The target was a DUF1036 domain-containing protein from Alphaproteobacteria, possibly a single domain of it. Its site was mostly loops, with some strand surface.

Target sequence: MLGAALLSMLSPGKAHAEFTVCNQTLDVVNLAVGQKVDNADQTDGWWTIGGNQCVNVIREELTNRYIYLYATDVFGHAILNGSTEMCIDRRRFSIRGIEECWQRGHIAARFVEVDTLEQVRWTYFLTGNSP

Starting 94-residue minibinder: QQSLEDEADEEFSRKVDDFIDSLKEENGTDDFDEDDIDAALDFVEEQGYDIDDREEVKEYFKAIRKSAKLKGKSPWEYLKAALKNSGRFTLKNQ

Co-folded model of the target and the binder:
Amino acid sequence: MLGAALLSMLSPGKAHAEFTVCNQTLDVVNLAVGQKVDNADQTDGWWTIGGNQCVNVIREELTNRYIYLYATDVFGHAILNGSTEMCIDRRRFSIRGIEECWQRGHIAARFVEVDTLEQVRWTYFLTGNSP
Amino acid sequence: QQSLEDEADEEFSRKVDDFIDSLKEENGTDDFDEDDIDAALDFVEEQGYDIDDREEVKEYFKAIRKSAKLKGKSPWEYLKAALKNSGRFTLKNQ
């Protein structure tokens, strides 16, 4: 019966949802995420988050202290008060760089800066206007 | 080119309104069901859009329906908005 203890080391693949966004509203939310990737700013969209649901948007241990979020309701109206300008598109996107969004055919949007305090895992709670 | 995509998106939005209004009229109810979701996604593909993950998009539209009902809003109007503003549709050949 003691030999089974040697196999317990096979279980731990659980560090894969390292930045999680939880929607605490009644609305469905569309989410875009900004972060540094290979020393350049990158934005990606879109995730959809149902009311009282969570999604993981970065599946590896966090290496960036600052993560950027932009979110809209179903009608495309921004629901977060951000101050950091980054690029988005209306459809699915992955955009390198945050400058000259309009000139590159993108939309400039104001992202919220999230300070993860150098933690390797973070959960952000969207608490925007519920009905 | 960006301007051609914008024109296609505007035409798509008008067609969405017409299609959903006709679907609502056929059903005669204030709510839509999964068959209506399938019809809407078939419509989207007919307009030249790819749908990245159809099952995930269906779950999104079910969540839209639930949100509208919880807020006392029209599920049909939420379906229109979701179709127009979904980031999960990509115009084919663009």
């Amino acid at each position: 019966m003691l030999g089974a203890a040697l196999l317990s080391m096979l279980s731990p693949g659980k560090a894969h949802a390292e930045f999680t966004v939880c929607n605490q509203t009644l609305d469905v939310v569309n989410l875009a995420v900004g972060q540094k990737v290979d020393n350049a700013d990158q934005t990606d969209g879109w995730w959809t988050i149902g009311g009282n649901q969570c999604v993981n948007v970065i599946r590896e241990e966090l290496t960036n202290r600052y993560i950027y979020l932009y979110a809209t309701d179903v009608f495309g109206h921004a629901i977060l008060n951000g101050s950091t300008e980054m690029c988005i598109d209306r459809r699915r996107f992955s955009i390198r760089g945050i400058e000259e969004c309009w000139q590159r055919g993108h939309i400039a949007a104001r992202f919220v800066e999230v300070d993860t305090l150098e933690q390797v895992r973070w959960t952000y709670f969207l608490t925007g206007n519920s009905p | 080119q960006q301007s051609l995509e914008d024109e296609a998106d505007e035409e798509f939005s008008r067609k969405v309104d017409d299609f959903i209004d006709s679907l609502k009229e056929e059903n005669g109810t204030d709510d839509f069901d999964e068959d209506d979701i399938d019809a809407a996604l078939d419509f989207v593909e007919e307009q030249g859009y790819d749908i990245d993950d159809r099952e995930e998009v269906k779950e999104y539209f079910k969540a839209i329906r639930k949100s509208a009902k919880l807020k006392g809003k029209s599920p049909w109007e939420y379906l229109k908005a979701a179709l127009k503003n979904s980031g999960r549709f990509t115009l084919k050949n663009q």

On the target side, the site included L26, D27, V28, N30, W46, T48, V74, F75, G105 and an arginine run, R90, R91 and R92. Those labels always mean target residues, and all mutations were in the binder. Every structure and binding outcome here was computed, not measured. Each variant was compared with the parent, the best design up to that point.

The first variant was E77->R/Y78->A/N85->D, all in helix 4. E77 had grazed F75, Y78 had rested against it, and N85 had hydrogen-bonded to the V74 backbone. It ranked far lower. No reliable pose emerged; losing an aromatic contact and a hydrogen-bond donor could both have contributed.

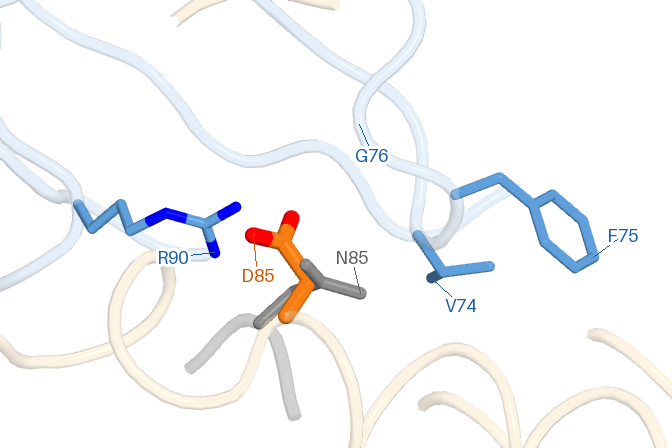
N85->D beside target V74 and F75, with the old side chain gray, the new one orange and target residues blue. Here and below, any dashes link polar atoms that lie close in one sampled model; only those that persist from model to model count as bonds in the text.

I64->F/K71->H/S86->E came next. In helix 3, I64 had contacted V28 and V74, while K71 lay against L26 and salt-bridged D27; loop residue S86 had brushed R90 and R91. This also ranked far lower, with no dependable placement. Phenylalanine may have crowded the interface, and the shorter, mostly neutral histidine would replace lysine poorly.

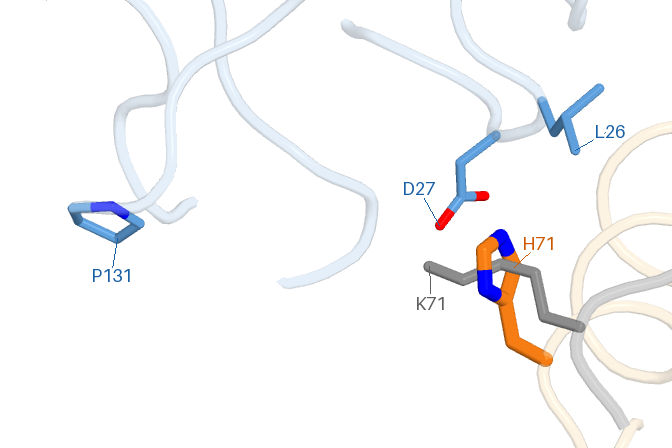
K71->H near target L26 and D27.

I64->V/R88->L trimmed the side chain on V28 and V74 and replaced a loop arginine that hydrogen-bonded to T48 near R92. It ranked higher and became the parent. V64 kept both contacts, L88 skimmed W46, T48 and R92, and binder E56 took over the R92 salt bridge from D52. Relief of repulsion between the arginines was a plausible contributor.

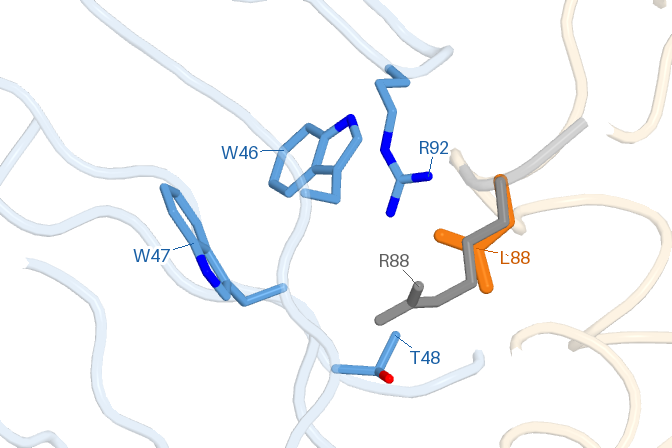
R88->L beside target W46, T48 and R92.

In E5->Q/E34->D/N85->Q, only N85 had steady contacts, with the V74 backbone and F75. The variant ranked lower. Q85 kept F75 but lost the hydrogen bond, suggesting that an extra methylene misplaced the amide. The E56 salt bridge also disappeared.

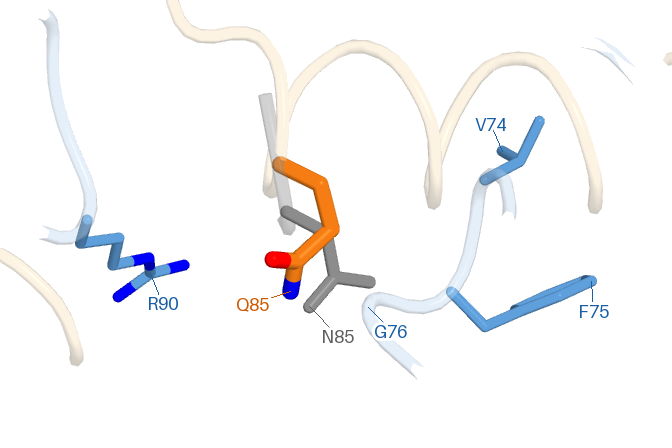
N85->Q next to target V74 and F75.

L88->R/F89->W changed two lightly engaged loop residues, L88 near W46, T48 and R92, and F89 near R91 and R92. The pair ranked lower. R88 regained its T48 hydrogen bond, W89 only brushed R91, the R92 bridge reverted to D52, and V64 lost V74. Restoring positive charge here may have been the cost.

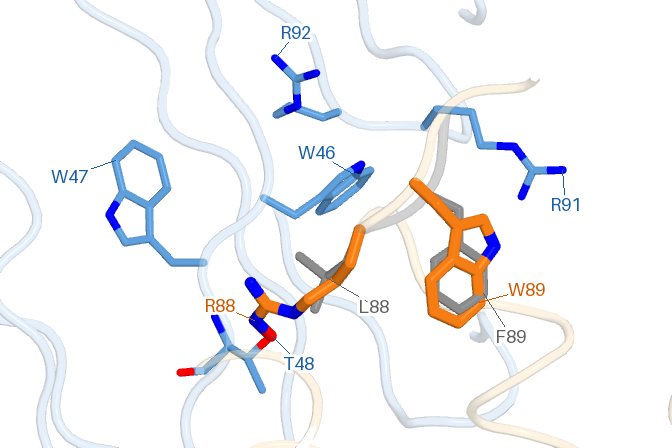
L88->R/F89->W with target T48, R91 and R92.

Y60->F/K84->R/L88->Y altered the helix 3 ring on V28 and T48, a helix 4 lysine grazing R91, and the same loop leucine. It ranked far lower. F60 kept its partners, R84 made a backbone hydrogen bond with R90, and Y88 bonded to T48 and leaned on R92. V64 lost V74, but the contacts hardly explained so large a drop.

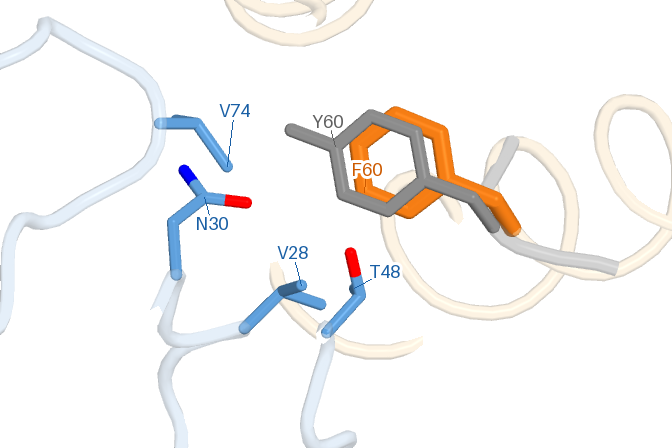
Y60->F against target V28 and T48.

With V64->L/Y78->N/F89->L, the contacts involved were V64 on V28 and V74, Y78 on F75, and F89 lightly on R91 and R92. The ranking fell far lower, despite new polar contacts elsewhere. L64 kept both partners, but N78 scarcely reached V74 and F75, and L89 just grazed R91. Losing the ring at 78 was a likely factor.

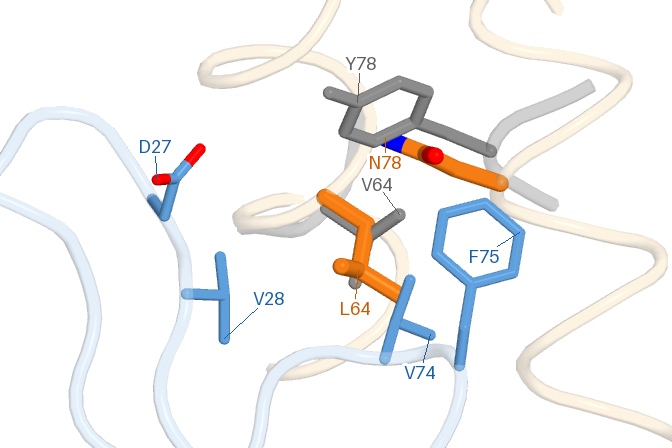
V64->L/Y78->N around target V28, V74 and F75.

V64->W/A81->W/S86->D replaced that valine, a helix 4 alanine nestled on V74 and F75, and a serine with a backbone hydrogen bond to R91. It ranked far lower and gave no trustworthy pose. Two tryptophans probably exceeded the space available.

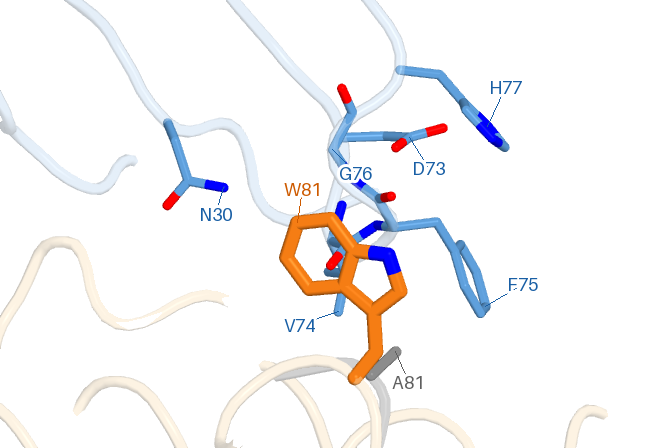
A81->W near target V74 and F75, with the variant overlaid on the parent's pose.

Before Y49->W/A81->L/N85->F, loop residue Y49 had brushed R91, while A81 and N85 both engaged V74 and F75. This variant ranked far lower. W49 settled against R91, but L81 held only F75 and F85 made glancing contacts; V64 lost V74 and S86 lost its hydrogen bond. Added bulk may have displaced helix 4, and a phenyl ring cannot supply asparagine's hydrogen bond.

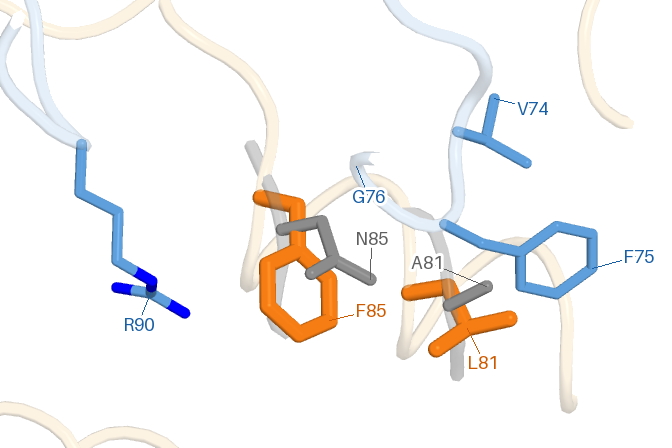
A81->L/N85->F beside target V74 and F75.

D9->E/S13->D/L70->Q involved a helix 1 aspartate bridging R91, a nearby serine without steady contacts, and a helix 3 leucine skimming L26. It ranked higher and was carried forward. E9 bridged both R90 and R91, D13 bridged R90, and Q70 stayed peripheral. K84 and F89 also engaged R91 more closely. Longer reach and extra negative charge likely suited the arginines.

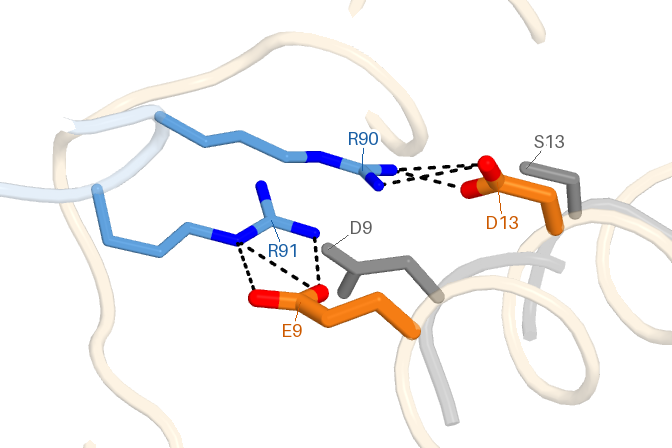
D9->E/S13->D facing target R90 and R91.

V64->L/N85->D/F89->Y changed the valine on V28 and V74, the asparagine on V74 and F75, and the ring now resting on R91. The result ranked far lower, with no reliable pose. Aspartate cannot donate asparagine's hydrogen bond, which made it a suspect, though it was never tested alone.

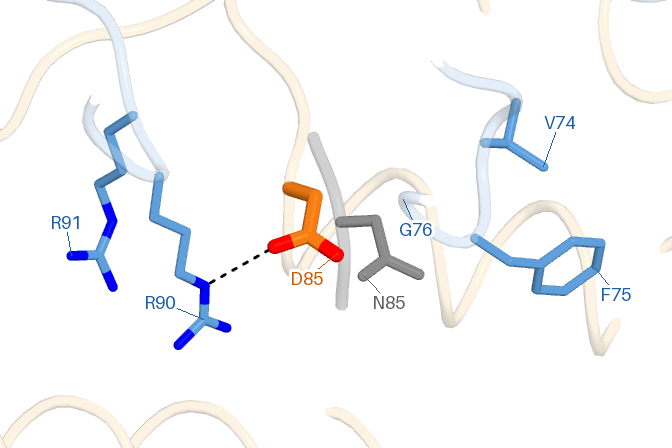
N85->D near target V74, F75 and R90.

In E56->N/Y60->F/S86->M, the old residues had supplied helix 3's salt bridge to R92, packing on V28 and T48, and a backbone bond to R91, respectively. It ranked far lower. N56 lost contact, F60 kept its partners, and M86 reached N30, T48 and V74. Binder G87 lost its backbone bond to R92, and V64 and F89 lost packing. The missing charge or a distorted loop could have been responsible.

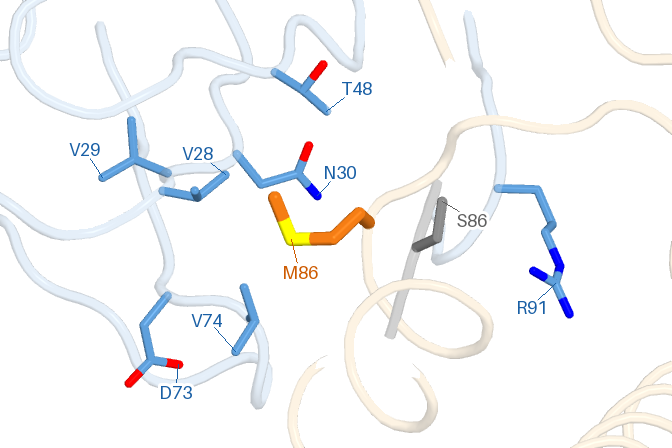
S86->M among target N30, T48 and V74.

E9->Q/S67->V/L83->G swapped the glutamate bridging R90 and R91, a helix 3 serine bonded to the L26 backbone, and a helix 4 leucine grazing R91. These mutations together ranked far lower. Q9 and G83 had no steady contacts, V67 lay against L26 and D27, and K71, N85 and L88 each lost packing. Valine's contacts apparently could not offset the lost polar interactions, and glycine may have loosened the helix.

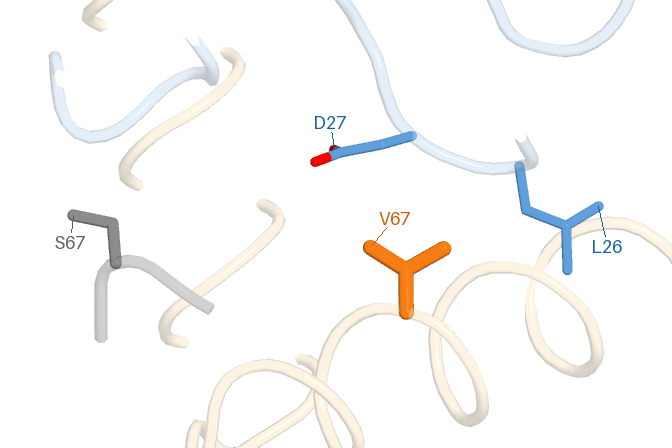
S67->V beside target L26 and D27, with the parent overlaid on the variant's pose.

Y49->D/S67->W/A81->W replaced a light R91 contact, the L26 hydrogen bond, and the methyl group on V74 and F75. It ranked far lower and could not be placed confidently. Crowding seemed likely, consistent with the other enlargements of A81.

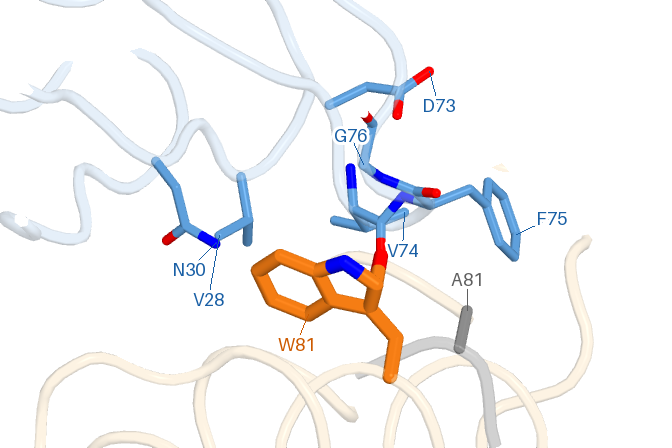
A81->W near target V28, V74 and F75.

For Q47->N/S86->G/F89->W, Q47 in helix 2 had no steady contact, while S86 made a backbone bond to R91 and F89 rested on it. This variant ranked higher and became the parent. G86 kept the bond, and W89 kept the packing while adding a backbone-to-backbone bond with R92. Y49 closed onto R91, although N85 lost F75. Glycine may have helped the loop settle; W89 had earlier ranked lower alongside R88, so any benefit from it could depend on context.

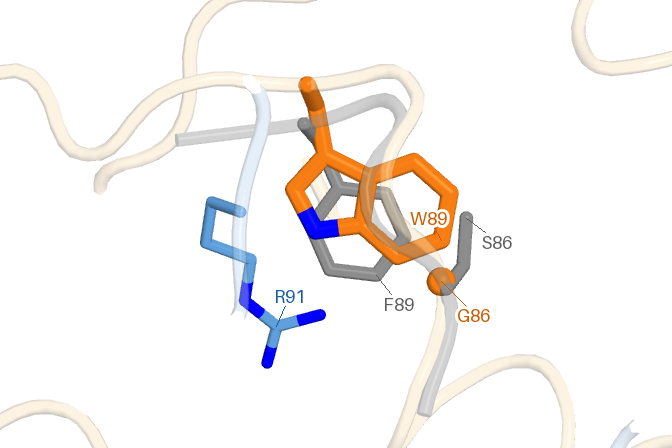
S86->G/F89->W beside target R91.

D13->E/L88->Y/W89->Y changed an acid bridging R90, the leucine now on T48, and the tryptophan engaging R91 and R92. It ranked far lower. E13 kept the bridge, Y88 traded T48 for a backbone bond to R92, and Y89 kept its contacts and added a hydrogen bond to R91. Binder Q2 lost G105. These contacts left the drop largely unexplained, though both variants containing Y88 fared poorly.

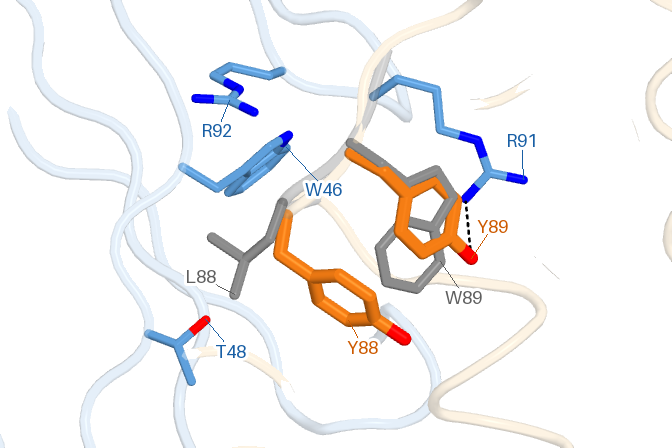
L88->Y/W89->Y with target T48, R91 and R92.

The best design therefore carried D9->E/S13->D/Q47->N/I64->V/L70->Q/S86->G/R88->L/F89->W. It ranked far higher than the start, and its predicted interface was confident.

Final sequence: QQSLEDEAEEEFDRKVDDFIDSLKEENGTDDFDEDDIDAALDFVEENGYDIDDREEVKEYFKAVRKSAKQKGKSPWEYLKAALKNGGLWTLKNQ

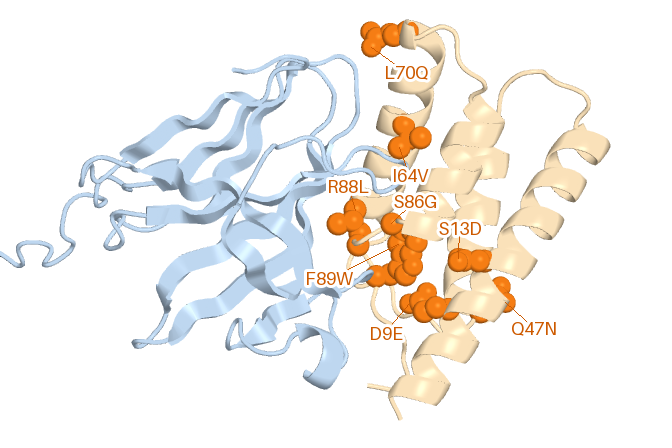
The final complex, with the target pale blue, the binder pale orange and side chains that differ from the start as orange spheres.

Overall, the predictions favored acids at binder positions 9, 13 and 56 facing the target's arginine run, with Y49 and W89 against R91 and glycines at 86 and 87 making backbone hydrogen bonds. On the surface formed by V28, T48, V74 and F75, they favored tyrosines at 60 and 78, leucine at 88, and small side chains at 64 and 81. S67 and N85 provided short polar links to the target backbone, and K71 paired with D27. Since mutations always came in groups, the things to avoid remained inferences: bulk at 64, 67 or 81, arginine or tyrosine at 88, neutralizing the interface acids, and replacing Y60, Y78 or N85.